Target, a BZIP domain-containing protein from Vibrionaceae: MSSEITQALEQAINSLVAEGKEPSVALIKSRLADPLPMPLIIKALQAWKKNAKVPKIEKKEPTISMEERVKQLEQQIAALTARIEQLENS

Starting minibinder, 87 residues: SARRTMEEVISLQEDIVALLQYALDNKGAREEAAREIDIALGEVKEKLKILFAEDDPEVLKMAEALLSVRNSQMDLARRLKRIIANQ

Predicted structure:
């Protein structure tokens, strides 16, 4: 992830907070000069919500194997399946 | 290369997980997220076709695992669309 992208998301979120607005994907998109992929905006917003910090979006590093990443995907899918079942039954 | 294609599929599938998580957390964003998920699932499908054309057993083993993940994500995407339709 380039520092330009991180800076743009940081500036968008910071301006919203300075105005007393709760950051959202829609509001962040409206503040970006150039469009960014929705998953990237989501990642930045969720990191901010978790830590109440300006997100640092760094270049992706191959620090874990492809096999371990697939295992993580499988675990996340299991969790999402449980959440979807809750919505379907409510 | 086959390795680059595998990396691209894994990245797309990580994006799909993020989109699903966001859609479940944010009712007002579900339609947009579902559209983005469908686009990414289509890209995964085309890249898997490339991987299954390889003659390397290690690539084919990974492609089978990635196909299984895609099948699960397809199911979640269909169920999300059903939730949207019932809103």
């Amino acid at each position: 992830m380039s520092s330009e992208i991180t800076q743009a998301l940081e500036q968008a979120i910071n301006s919203l907070v300075a105005e007393g607005k709760e950051p959202s994907v829609a509001l962040i998109k409206s503040r970006l000069a150039d469009p960014l992929p929705m998953p990237l905006i989501i990642k930045a917003l969720q990191a901010w919500k978790k830590n109440a910090k300006v997100p640092k979006i760094e270049k992706k590093e191959p620090t874990i194997s492809m096999e371990e990443r697939v295992k993580q995907l499988e675990q996340q899918i299991a969790a999402l399946t449980a959440r979807i079942e809750q919505l379907e039954n409510s | 290369s086959a390795r680059r294609t595998m990396e691209e599929v894994i990245s797309l599938q990580e994006d799909i997980v993020a989109l699903l998580q966001y859609a479940l957390d944010n009712k007002g964003a579900r339609e947009e997220a579902a559209r983005e998920i469908d686009i990414a699932l289509g890209e995964v499908k085309e890249k898997l076709k490339i991987l299954f054309a390889e003659d390397d057993p290690e690539v084919l083993k990974m492609a089978e695992a990635l196909l299984s993940v895609r099948n699960s994500q397809m199911d979640l995407a269909r169920r999300l669309k059903r939730i949207i339709a019932n809103q």

The main site ran along the target's C-terminal helix, where Met66, Val70, Leu73, Ile77, Leu80, Ile84 and Leu87 formed a hydrophobic stripe. Binder helices 1 and 3 lay along it, with salt bridges at the margins: binder Glu7 and Glu14 to target Arg69, binder Asp25 to target Arg83, and binder Arg79 to target Glu88. Helices 1 and 2 also met a second target patch around Met38 and Pro39.

All structures and binding outcomes here were computed, not measured. Each candidate was made from the best design so far, the incumbent, and compared with it.

## Candidate 1: L19G/V69Y

L19G/V69Y left predicted affinity about the same. Binder Tyr69 kept valine's contacts with target Leu73 and Ile77 and added Val70 and Glu74, while binder Gly19 all but let go of target Met38 and Pro39. A gain may have offset a loss, or neither mattered much.

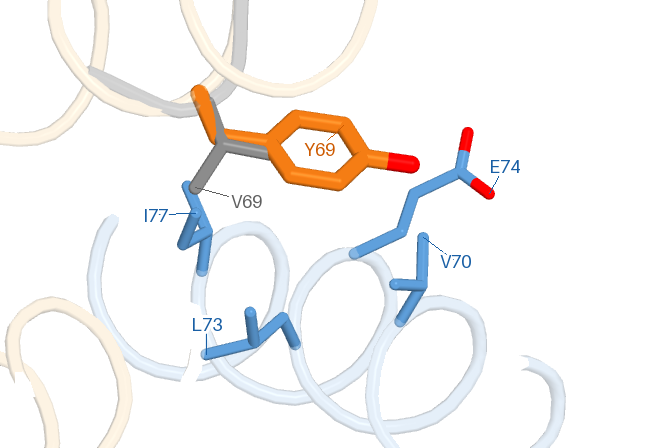
V69Y, with the old binder laid onto the new pose: old side chain gray, new one orange, and target Val70, Leu73, Glu74 and Ile77 blue. These views use one predicted model apiece and draw its polar contacts as dashes; a bond that most other predictions lack is treated as absent in the text.

## Candidate 2: E8R

Computed binding held steady with E8R. Neither side chain at this helix 1 position made lasting contact with the target, which probably explains why reversing the charge was tolerated.

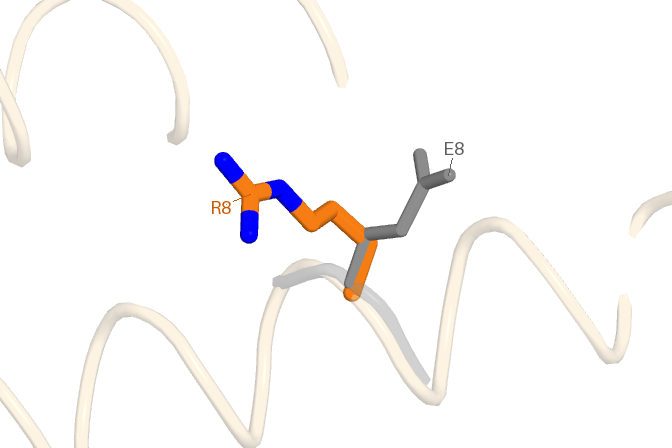
E8R, with no target residue near enough to draw.

## Candidate 3: Q73S

Q73S was expected neither to help nor to hurt. Binder Gln73 had rested against target Ile77, which the shorter serine hardly reached, so that contact seemed dispensable.

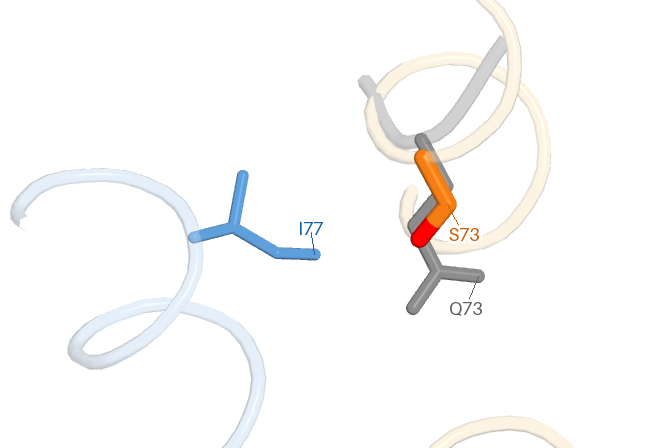
Q73S beside target Ile77.

## Candidate 4: E7Y/L24V

With E7Y/L24V, the modelled interaction was essentially unchanged. Binder Tyr7 traded the salt bridge to target Arg69 for contact with Met66. Binder Val24 still met target Arg83 and Ile84 and added Leu87, suggesting that a smaller aliphatic residue could serve here.

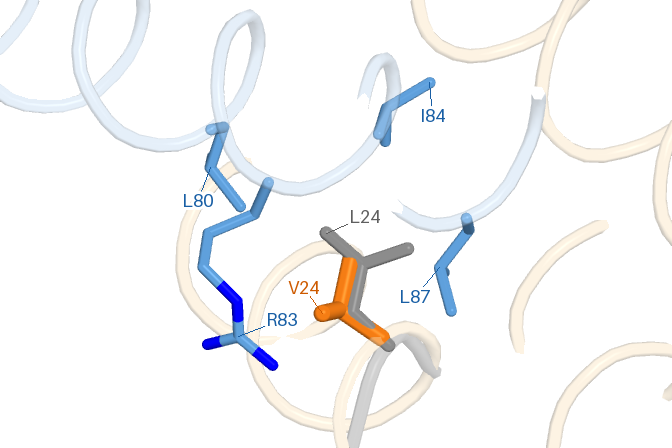
L24V among target Leu80, Arg83, Ile84 and Leu87.

## Candidate 5: E36Q/V69I

Predicted affinity increased with E36Q/V69I, and this candidate replaced the starting design as incumbent. Binder Ile69 retained target Leu73 and Ile77 and reached Glu74, while binder Met62 exchanged target Met66 for Val70. On helix 2, binder Gln36 only grazed target Met38, where glutamate had made firmer contact. Isoleucine's extra carbon may have fitted the stripe better, but neither mutation was tested alone.

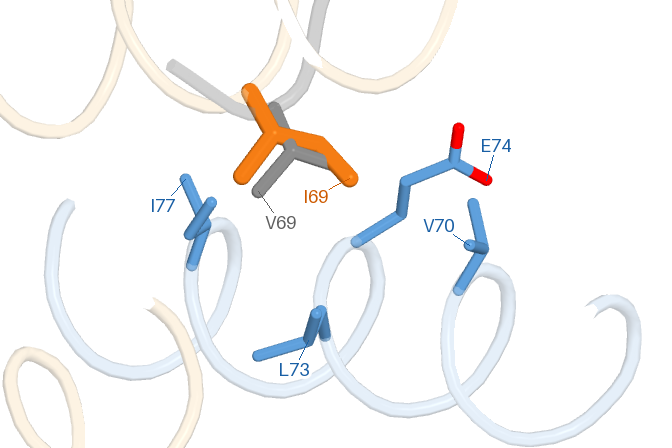
V69I against target Val70, Leu73, Glu74 and Ile77.

## Candidate 6: L80P

L80P was expected to hurt. Binder Pro80 actually made more contact with target Ile84 than leucine had, although binder Val17 lost target Leu80 and binder Leu19 lost target Met38. Proline cannot donate a backbone hydrogen bond, so strain in helix 3 is a plausible cause.

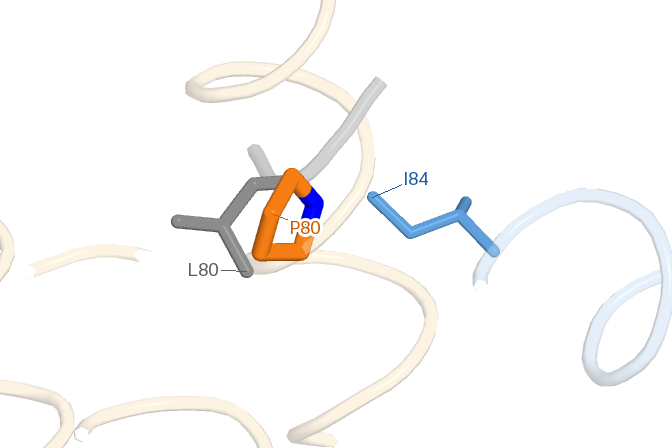
L80P next to target Ile84.

## Candidate 7: R79K

R79K made no real difference to computed binding. Binder Lys79 stayed against target Ile84 and touched Glu88, but the salt bridge moved from Glu88 to Glu85. Either carboxylate on the target apparently made an acceptable partner.

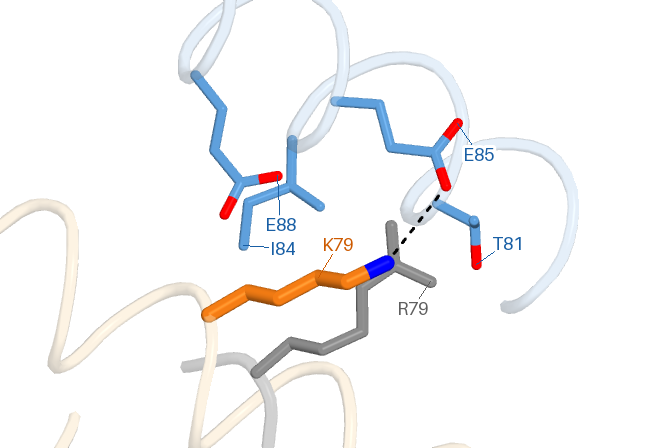
R79K with target Thr81, Ile84, Glu85 and Glu88.

## Candidate 8: L24M/Q36Y

The modelled interaction got weaker with L24M/Q36Y. Binder Met24 added target Leu80 and Leu87 to Arg83 and Ile84, and binder Tyr36 spread over target Pro37, Met38 and Pro39. These broader contacts do not explain the decline, and neither mutation can be singled out.

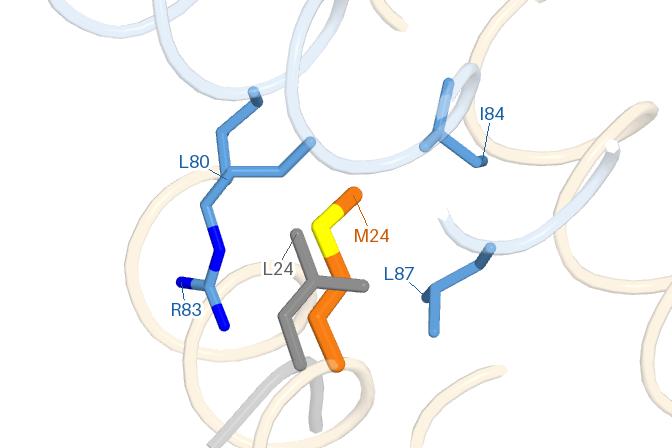
L24M among target Leu80, Arg83, Ile84 and Leu87.

## Candidate 9: E14M

After E14M, predicted affinity stayed level. Binder Met14 kept the contact with target Leu73 but gave up the salt bridge to Arg69. Binder Glu7 still paired with that arginine, perhaps making the loss affordable.

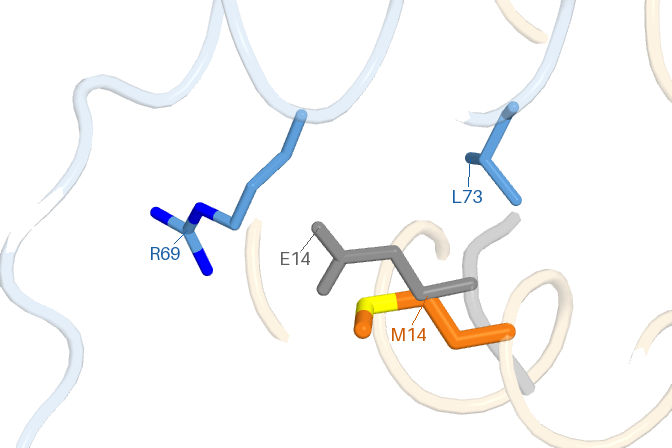
E14M near target Arg69 and Leu73.

## Candidate 10: L19Q

Computed binding went down with L19Q. Binder Gln19 touched target Met38 just as leucine had, so the contacts offer little explanation. An amide may be costly to bury against methionine, a penalty that glycine in candidate 1 would have avoided.

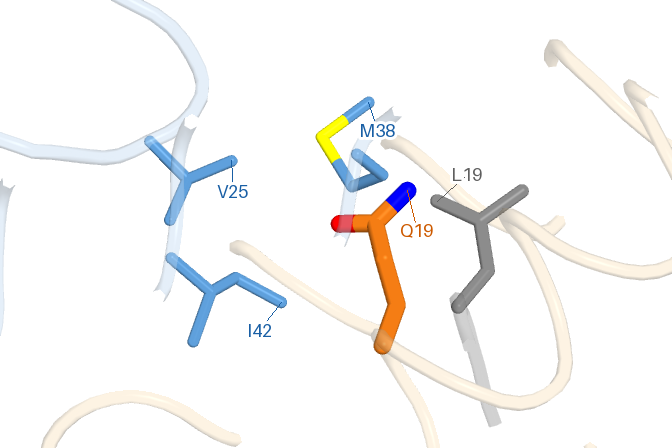
L19Q with target Val25, Met38 and Ile42.

## Candidate 11: I10D

The I10D candidate was expected to bind about as well as the incumbent. Binder Asp10 lost target Val70, stayed against Met66 and formed a salt bridge with Arg69, while binder Glu7 lost its own bridge to that arginine. One acid seemed to stand in for another.

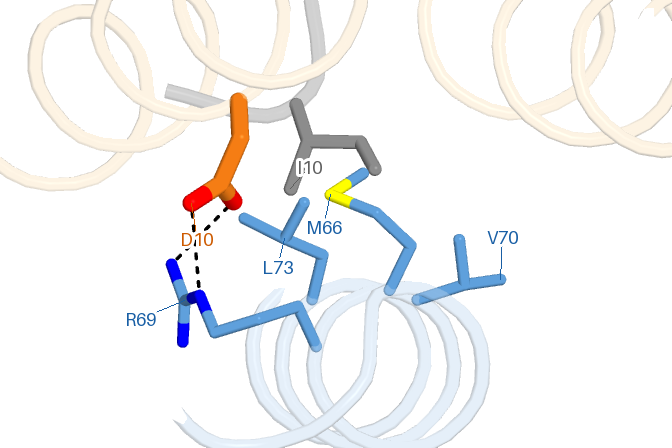
I10D facing target Met66, Arg69, Val70 and Leu73.

## Candidate 12: R79L

R79L decreased predicted affinity. Binder Leu79 preserved the contact with target Ile84 but could not replace the salt bridge to Glu88. This acidic end of the target helix probably prefers a polar partner.

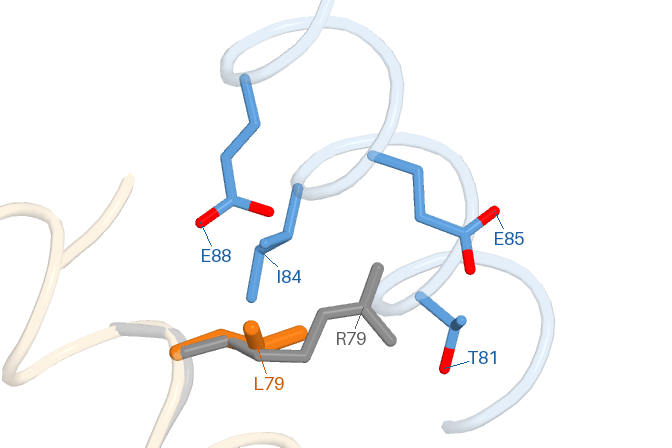
R79L with target Thr81, Ile84, Glu85 and Glu88.

## Candidate 13: Q36H

Q36H left the modelled interaction much as it was. Binder His36 restored the contact with target Met38 that glutamine scarcely made, which suggests that contact was worth little.

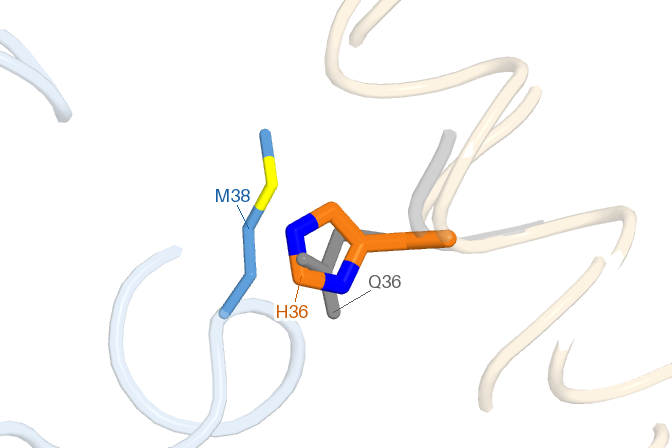
Q36H beside target Met38.

## Candidate 14: I10Q/Q73V

Computed binding hardly moved with I10Q/Q73V. Binder Gln10 lost target Val70 but remained against Arg69 and hydrogen-bonded to the Met66 backbone, possibly compensating for the lost hydrophobic contact. Binder Val73 lay against target Ile77, as glutamine had.

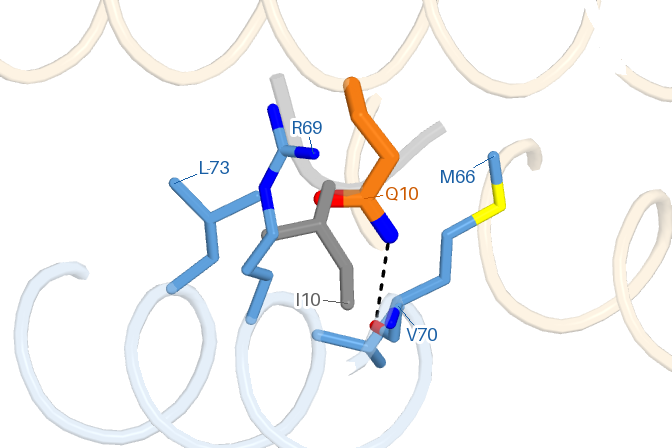
I10Q facing target Met66, Arg69, Val70 and Leu73.

## Candidate 15: Y22M/L24W

The Y22M/L24W candidate was expected to be a weaker binder. Binder Met22 kept target Ile42 but swapped Val25 and Gln46 for Pro39 and Lys43, and binder Trp24 added target Leu87. Meanwhile, binder Val17 and Leu76 lost target Leu80 and Ile84, respectively. The bulky indole may have disturbed the fit along the stripe, though removing the tyrosine could also be responsible.

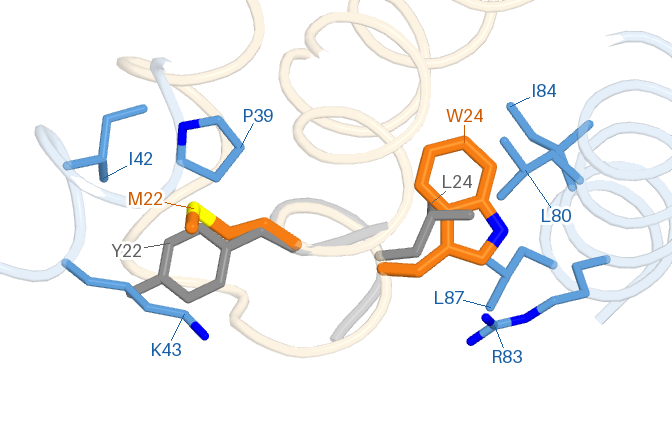
Y22M/L24W, with the old binder laid onto the new pose, near target Pro39, Ile42, Lys43, Leu80, Arg83, Ile84 and Leu87.

## Candidate 16: Q36F

Q36F brought no clear change in predicted affinity. Binder Phe36 covered target Pro37, Met38 and Pro39, a surface glutamine had mostly left alone, and binder Asp15 gained a salt bridge to target Lys43. Again, extra contact at the second patch seemed to count for little.

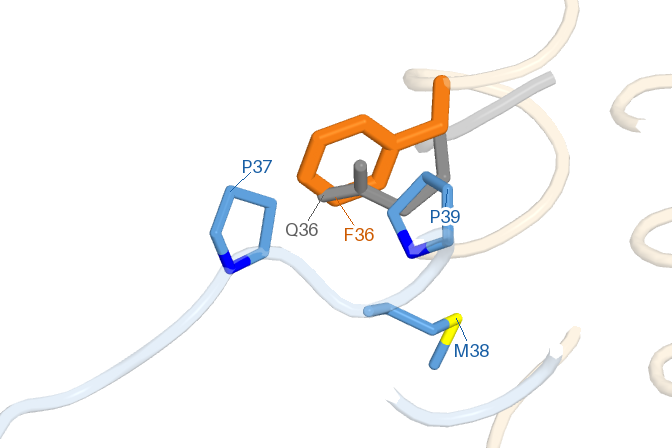
Q36F against target Pro37, Met38 and Pro39.

## Candidate 17: V17Y

The modelled interaction was about as strong with V17Y. Binder Tyr17 met target Gln76 and Leu80, as valine had, while binder Gln21 lost its contact with that leucine. The ring was apparently accommodated without finding new partners.

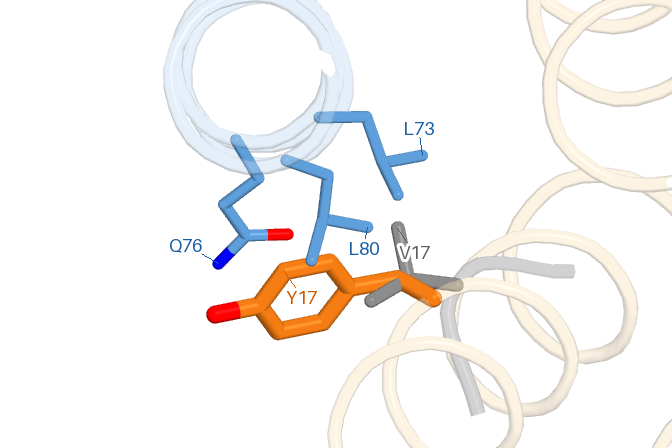
V17Y near target Leu73, Gln76 and Leu80.

## Candidate 18: R79Q

R79Q kept computed binding roughly level. Binder Gln79 stayed on target Ile84 and replaced the salt bridge to Glu88 with a hydrogen bond. Taken with lysine and leucine, this suggested that the position needed a polar interaction, though not necessarily a charge.

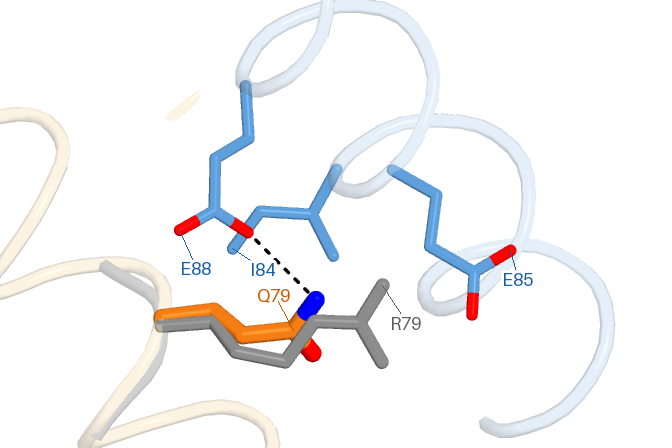
R79Q, with the old binder laid onto the new pose, beside target Ile84, Glu85 and Glu88.

## Candidate 19: D15Q

With D15Q the modelled interaction got stronger, and the mutation was carried forward. Binder Asp15 had only brushed target Pro39, and Gln15 had no consistent partner. Binder Leu19 and Tyr22 also lost target Met38 and Ile42, respectively. The contacts do not account for the gain; glutamine may favor the helix or ease repulsion among the binder's nearby acids.

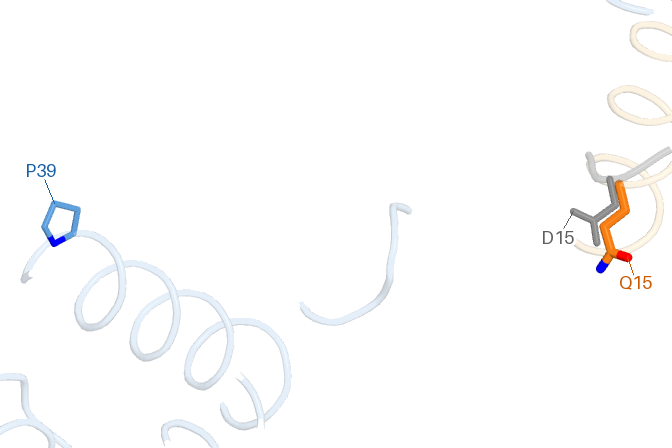
D15Q with target Pro39.

## The final design and what the target wants

The best design, candidate 19, carried D15Q/E36Q/V69I and was expected to be a far stronger binder than the start. Its interface was confidently predicted, with steady contacts confined to the target's C-terminal helix.

Final sequence: SARRTMEEVISLQEQIVALLQYALDNKGAREEAARQIDIALGEVKEKLKILFAEDDPEVLKMAEALLSIRNSQMDLARRLKRIIANQ

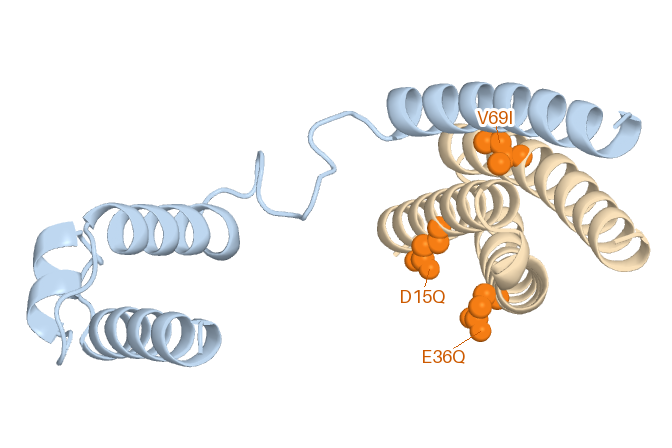
The final complex, target pale blue and binder pale orange, with the side chains changed by D15Q/E36Q/V69I as orange spheres.

The predictions favor two helices covering the target's hydrophobic stripe with mostly aliphatic side chains: binder Met6, Ile10, Val17, Leu20 and Leu24 on helix 1, and Met62, Ile69, Leu76 and Ile83 on helix 3. Several were never varied, and the gain with Ile69 came together with Gln36. Binder position 10 also accepted polar residues that found a partner, while 17 and 73 tolerated changes in size.

At the margins, the predictions favor arginine, lysine or glutamine at binder position 79, facing target Glu85 and Glu88. In the final model, binder Arg82 also paired with target Glu88, binder Asp25 with target Arg83, and binder Glu7, Ser11 and Glu14 with target Arg69, although individual bridges to Arg69 seemed replaceable. Glutamine was preferred to aspartate at binder position 15.

On the binder, the predictions argue against proline at 80, leucine at 79 and glutamine at 19, and more tentatively against methionine or tryptophan at 24, which were tried only in pairs. Extending the contact around target Met38 brought no predicted benefit.